Mutating a minibinder against a frataxin-like protein

The binder covers a largely helical surface of the frataxin-like protein from Holospora, where aromatic and aliphatic side chains lie among charged ones, bordered by loops and a short strand. The binder itself has 67 residues and three helices.

Target sequence: MFAEFAQILLDEIFSRIHAFESILSWDINERSGVLEVKIPAVPSVYLIHQHNTLEQIWLSSPLSGGWHFTFDASSNTWYDTRKKYPFFLMLFSEFKPHIPKSLWIDSLLKEHKVSV

Starting binder: MLEKYFTEEQQRFFKLLEKIIELIEKYFDGKISELEFWQKVQKEYNKSGSFSIGLLFAIEDIVEEYQ

Structure prediction before any mutation:
Amino acid sequence: MFAEFAQILLDEIFSRIHAFESILSWDINERSGVLEVKIPAVPSVYLIHQHNTLEQIWLSSPLSGGWHFTFDASSNTWYDTRKKYPFFLMLFSEFKPHIPKSLWIDSLLKEHKVSV
Amino acid sequence: MLEKYFTEEQQRFFKLLEKIIELIEKYFDGKISELEFWQKVQKEYNKSGSFSIGLLFAIEDIVEEYQ
């Protein structure tokens, strides 16, 4: 249960950012239970990994430090253990300054384009 | 009738937008806290089966400009 949900989380993050390797020169490495994201302008790496014993996702953020997240099955959401902030929103808010507005607006339009 | 011009994925996205707008209105009206707002936004993303980074960043810009 935990390991399955944790892998889904890492895969979802990867699927959302993998294009930034070629477009923005991010260095993204996903391996069993670990996702590592190096943003060129940031001096160290985002490290996201499973902690199987505690059944948590651990994040080491160059910007905000260490975070621990637990999965809430009723809401299908990972929340940090302290403030209960949603993990995806927290993580992508930190990524936002490094993603040009033109790029994420263009991606939104392509993803949901309307045919006439 | 407009539904036949949109894919099922596009229809889910529009439903998500409607819910997000409702949440923004509640937050701006002071009916829910900022933390509760983001928790509910995440829940709506989960229900939709779609997570759009572009939408998230647009929501963040709207919230930031209001404050």

All structures and effects on binding described here come from computation, and none has been checked by experiment. Each round mutates the working design, meaning the best so far, and is judged against it. Mutated positions always belong to the binder.

Problem 1. Gln42, in helix 2, rests against the target's Thr77, Pro86 and Leu89. What does Gln42Glu do?

Solution. It is predicted to boost binding and enters the working design. Glu42 hydrogen-bonds to the backbone of the target's Phe87, Phe88 and Leu89. These residues begin a helix, where exposed backbone NH groups and the helix dipole probably welcome a negative charge.

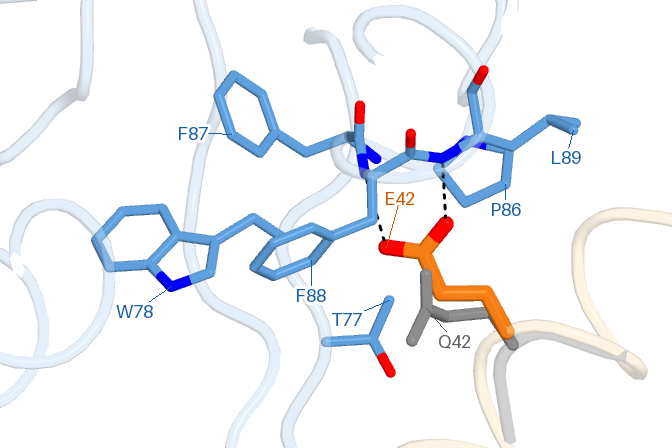
Gln42Glu beside target Thr77 and Pro86 through Leu89, with the old side chain gray, the new one orange and target residues blue. These views use one predicted model apiece and draw its polar contacts as dashes; the text counts only contacts that most of the models share.

Problem 2. Gln10, in helix 1, hydrogen-bonds to the backbone of target Lys113. How does Gln10Glu fare?

Solution. The predicted effect is neutral, and Gln10 stays. Glu10 only grazes that lysine, which suggests that the original hydrogen bond contributes little.

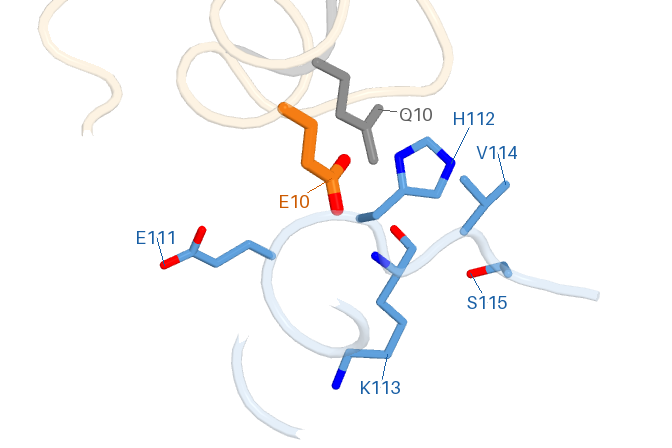
Gln10Glu with target residues Glu111 through Ser115.

Problem 3. Phe13, in helix 1, lies against the target's Leu108 and His112. What follows from Phe13Gln?

Solution. The mutation is predicted to be very harmful and is dropped. The variant cannot be placed reliably on the target, so its contacts are unknown. A polar amide is presumably a poor substitute for the ring's nonpolar surface.

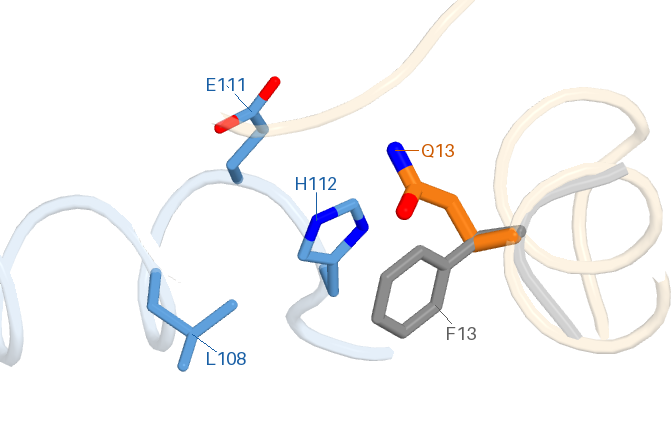
Phe13Gln, laid onto the earlier design's pose, with target Leu108, Glu111 and His112.

Problem 4. Asp61, in helix 3, forms salt bridges with the target's Lys96 and Lys101. What is expected of Asp61Ala?

Solution. It is predicted to diminish binding, so Asp61 remains. Alanine hardly reaches target Lys96, and the loss of charge pairing is the likely cost.

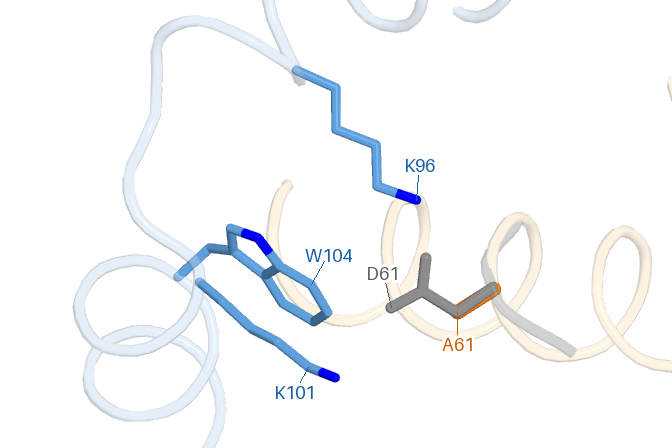
Asp61Ala with target Lys96, Lys101 and Trp104.

Problem 5. Ala58, in helix 3, makes only marginal contact with target Trp104. How does Ala58Arg affect the complex?

Solution. Arginine is predicted to destabilize it severely and is discarded. No dependable binding arrangement emerges. One possibility is that a long, positively charged side chain fits poorly beside this nonpolar patch and the nearby target lysines.

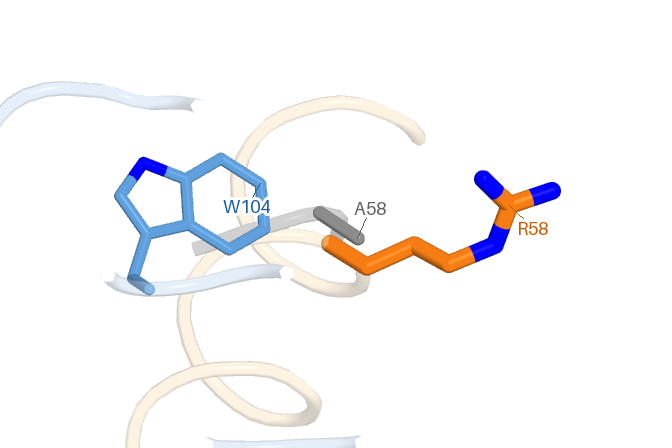
Ala58Arg with target Trp104.

Problem 6. Glu60, in helix 3, hydrogen-bonds to target Ser93 and forms a salt bridge with target Lys96. What happens with Glu60Asn?

Solution. The change is predicted to be strongly deleterious, and Glu60 stays. The variant's position on the target is uncertain. Asparagine is both shorter and uncharged, so lost reach, lost charge or both could be responsible.

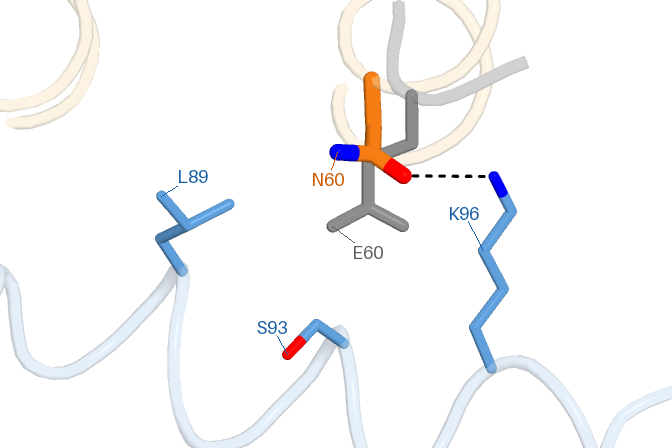
Glu60Asn with target Leu89, Ser93 and Lys96.

Problem 7. Gly54, in helix 3, scarcely meets the target's Trp104 and Leu108. What does Gly54Phe do?

Solution. It is predicted to stabilize the complex greatly and joins Glu42 in the working design. The ring settles among the target's Phe20, Ile99, Trp104, Ser107 and Leu108, apparently filling a hydrophobic hollow that glycine leaves empty. Elsewhere, binder Tyr45 gains a hydrogen bond to target Arg16, while binder Phe6 and Gln10 lose their contacts near the target's C-terminus.

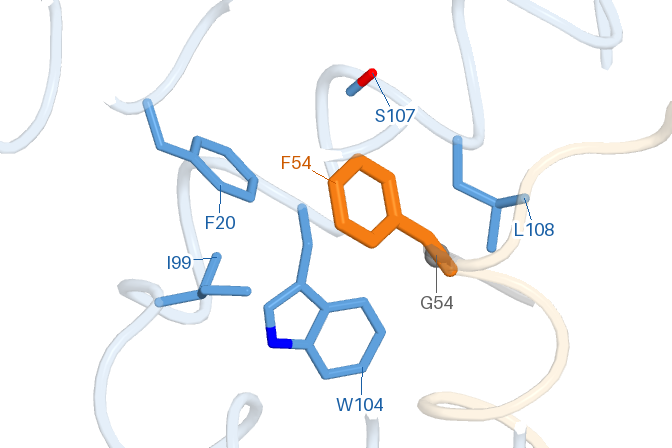
Gly54Phe with target Phe20, Ile99, Trp104, Ser107 and Leu108.

Problem 8. Phe57, in helix 3, nestles among the target's Phe92, Lys96, Ile99 and Trp104. How does Phe57Met compare?

Solution. Methionine is predicted to be harmful and is not kept. It touches the same residues, although the backbone hydrogen bond to target Lys96 disappears. A flat, rigid ring probably fills this aromatic site better than a flexible chain.

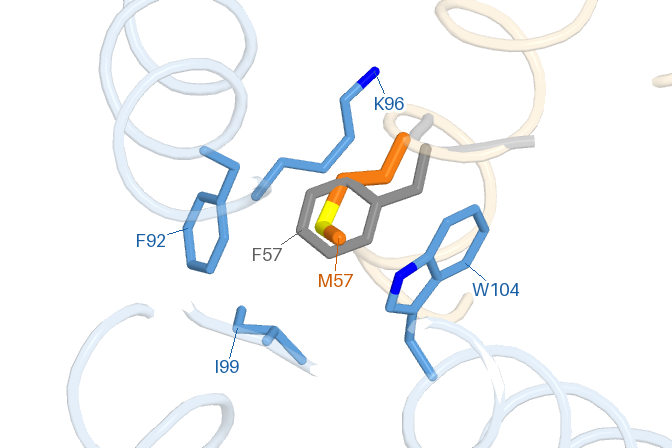
Phe57Met with target Phe92, Lys96, Ile99 and Trp104.

Problem 9. Tyr45, in helix 2, hydrogen-bonds to target Arg16. What comes of Tyr45Met?

Solution. Predicted binding is sharply diminished, so Tyr45 remains. Methionine makes no lasting contact with the target, and binder Glu42 loses its hydrogen bonds to the backbone of target Phe87 and Phe88. The tyrosine may therefore both hold the arginine and help position Glu42.

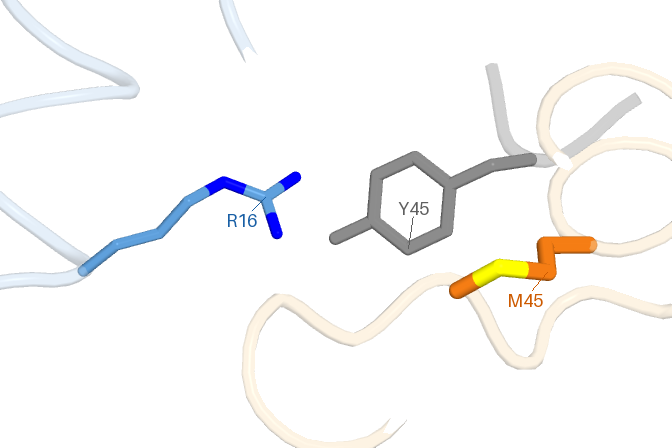
Tyr45Met with target Arg16.

Problem 10. Glu42, in helix 2, hydrogen-bonds to the target backbone from Phe87 to Leu89 and touches target Thr77 and Pro86. What is the effect of Glu42Pro?

Solution. Proline is predicted to be highly deleterious and is rejected. Modeling yields no trustworthy complex. Proline cannot supply the side-chain hydrogen bonds, and it probably distorts helix 2 as well.

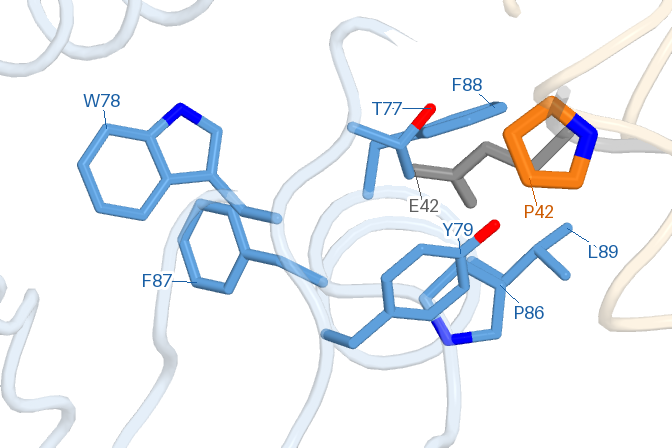
Glu42Pro with target Thr77 through Tyr79 and Pro86 through Leu89.

Problem 11. Ser52, in the loop before helix 3, hydrogen-bonds to target Glu111. How does Ser52Asp fare?

Solution. It is predicted to destabilize the complex, and Ser52 stays. Aspartate touches target Leu108 and hydrogen-bonds to target His112, but it also brings a negative charge close to Glu111. That repulsion, together with contacts lost by binder Phe51, Ile53 and Leu56, plausibly outweighs the gains.

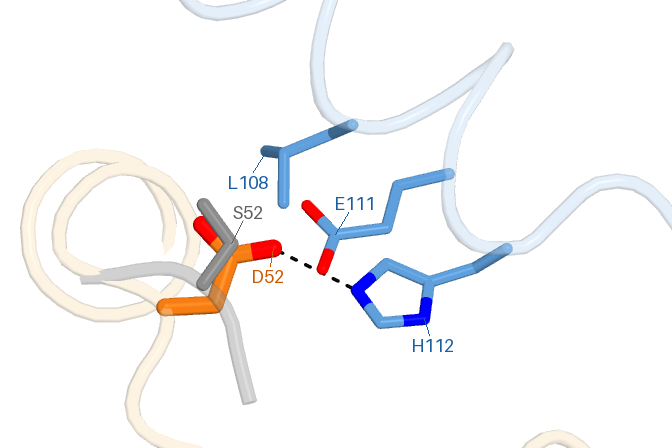
Ser52Asp with target Leu108, Glu111 and His112.

Problem 12. Leu56, in helix 3, leans on target Leu89. What does Leu56Ile do?

Solution. The swap is predicted to be deleterious and is set aside. Isoleucine only brushes the target's Phe88 and Leu89. It is the same size as leucine but branches nearer the backbone, so shape seems to matter here.

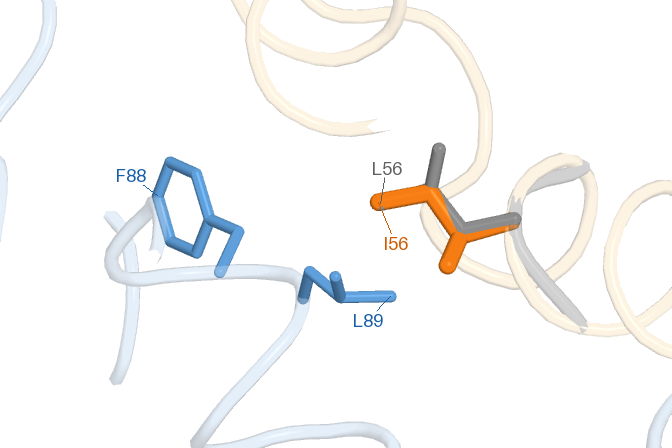
Leu56Ile with target Phe88 and Leu89.

Problem 13. Lys43, in helix 2, touches target Ser75. What is expected of Lys43Leu?

Solution. It is predicted to be harmless but offers no clear gain, so Lys43 remains. Leucine touches the same serine, suggesting that this contact does not need a charge.

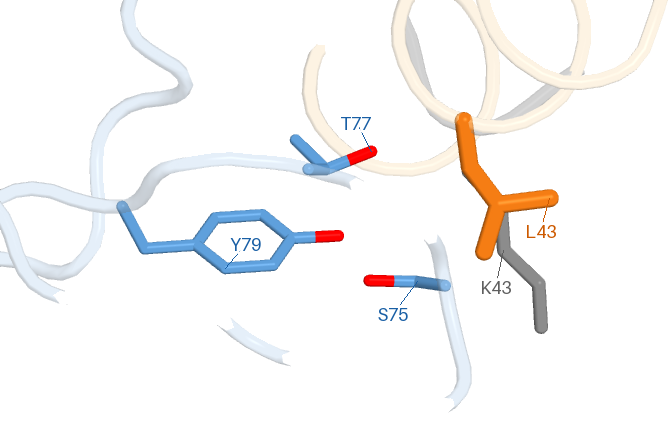
Lys43Leu with target Ser75, Thr77 and Tyr79.

Problem 14. Asp61 now rests against target Trp104 as well as pairing with target Lys96 and Lys101. What follows from Asp61His?

Solution. Histidine is predicted to diminish binding greatly and is dropped. It makes only faint contact with the lysines. Binder Glu64 picks up a salt bridge to target Lys96, which apparently cannot replace an acid placed to reach both.

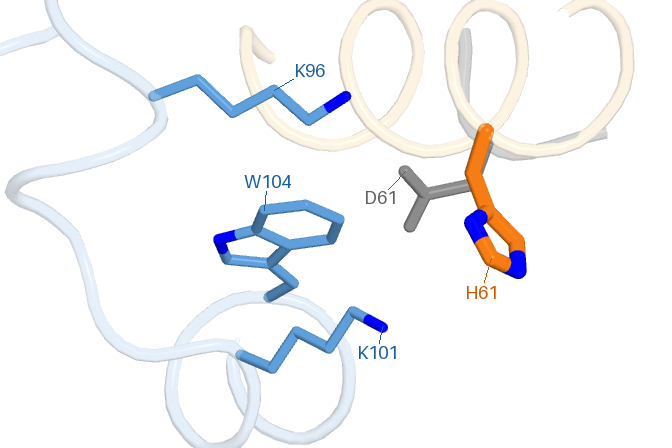
Asp61His with target Lys96, Lys101 and Trp104.

Problem 15. With Leu56 lying against target Leu89, how does Leu56Tyr affect the complex?

Solution. The predicted effect is destabilizing, and Leu56 stays. Tyrosine reaches the target's Phe88, Leu89 and Phe92, but binder Ile53 loses contact with target Arg16 and Phe88. The ring may crowd its neighbor, and this result, like that for isoleucine, points to a site suited to leucine's shape.

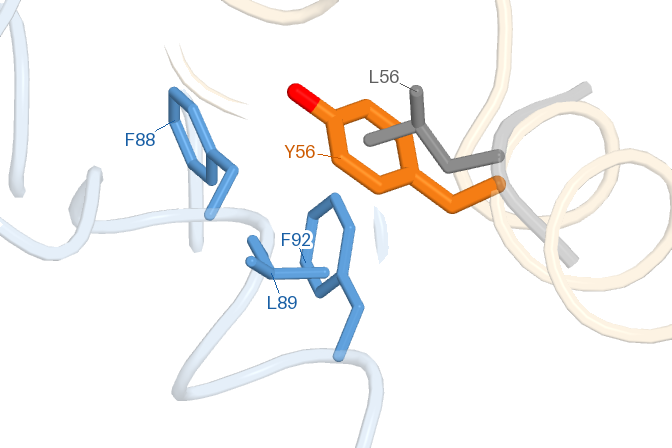
Leu56Tyr with target Phe88, Leu89 and Phe92.

Problem 16. Asp61 contacts the target's Lys96, Lys101 and Trp104. What happens with Asp61Met?

Solution. The mutation is predicted to be very harmful and is discarded. Methionine keeps the tryptophan contact but forms no salt bridge. Alanine, histidine and methionine differ widely in shape, so the missing negative charge is their likeliest shared drawback.

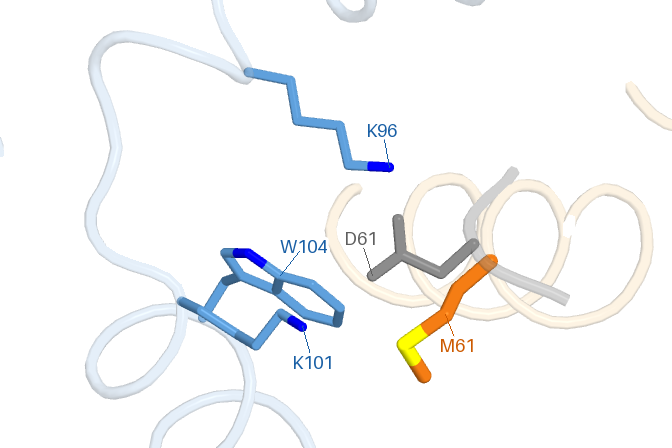
Asp61Met with target Lys96, Lys101 and Trp104.

Problem 17. Ile53, in helix 3, sits against the target's Arg16, Phe88 and Phe92. What does Ile53Glu do?

Solution. It is predicted to destabilize the complex severely, so Ile53 remains. Glutamate keeps those neighbors and even forms a salt bridge with the arginine. Burying a charge beside the phenylalanines probably costs more than that pairing returns.

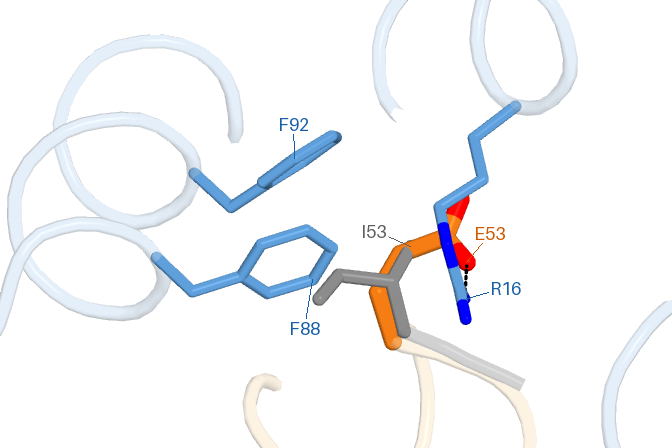
Ile53Glu with target Arg16, Phe88 and Phe92.

Problem 18. Ala58 lies just at the edge of contact with the target's Trp104 and Leu108. How does Ala58Tyr fare?

Solution. Tyrosine is predicted to be beneficial and enters the working design. It lies against both residues and hydrogen-bonds to the backbone of target Ile105. The contrast with arginine suggests that an uncharged ring suits this patch better than bulk alone, although arginine was tried before Phe54 was present.

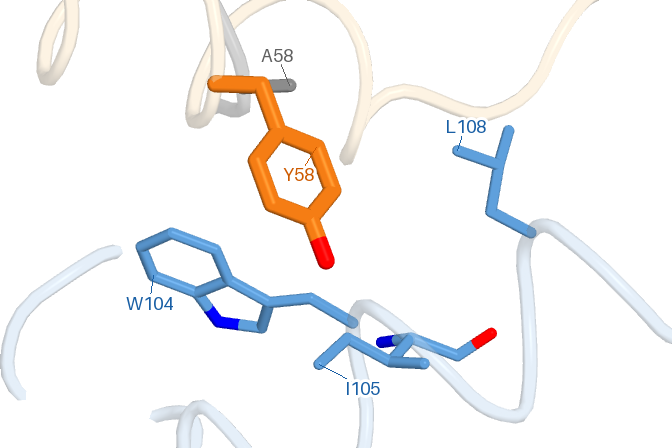
Ala58Tyr with target Trp104, Ile105 and Leu108.

Problem 19. Ile53 now touches the target's Arg16 and Phe92. What comes of Ile53Met?

Solution. Methionine is predicted to diminish binding and is not kept. It reaches the target's Ile17, Phe20, Phe92 and Ile99, but binder Tyr45 loses its hold on target Arg16 and Phe88. Since glutamate also fares poorly, a compact, branched hydrophobic side chain seems the best fit among those tried.

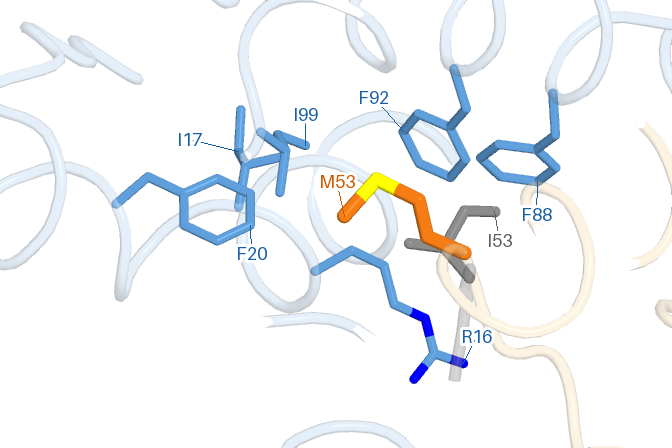
Ile53Met with target Arg16, Ile17, Phe20, Phe88, Phe92 and Ile99.

The best design overall carries Gln42Glu+Gly54Phe+Ala58Tyr. It is predicted to bind much more strongly than the starting binder, and its interface is modeled with confidence.

Final binder: MLEKYFTEEQQRFFKLLEKIIELIEKYFDGKISELEFWQKVEKEYNKSGSFSIFLLFYIEDIVEEYQ

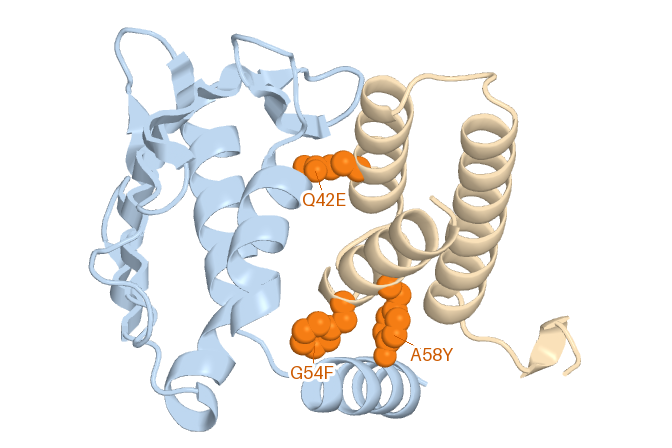
The whole final complex, with the target pale blue, the binder pale orange and the side chains that differ from the start as orange spheres.

For this target, the predictions favor aromatic side chains along binder helix 3. Phe54 fills the hollow by target Phe20, Ile99 and Trp104, Phe57 lies between target Phe92 and Trp104, and Tyr58 covers target Trp104 and Leu108. Beside them, the binder's Ile53 and Leu56 supply branched aliphatic shapes, while its Phe13 provides a ring against target His112.

The favored polar groups have specific partners. Binder Glu42 caps the target helix beginning at Phe87, and binder Tyr45 hydrogen-bonds to target Arg16. The binder's acidic Glu60 and Asp61 pair with target Lys96, with Asp61 also reaching target Lys101. Binder positions 10 and 43 appear tolerant, though each was mutated only once.

The predictions argue against removing those acids or the rings at binder positions 13, 45 and 57, against proline at 42, and against negative charge at 52 or 53 and positive charge at 58. They also caution that touching more of the target, as binder Tyr56 and Met53 do, need not help when neighboring contacts are lost.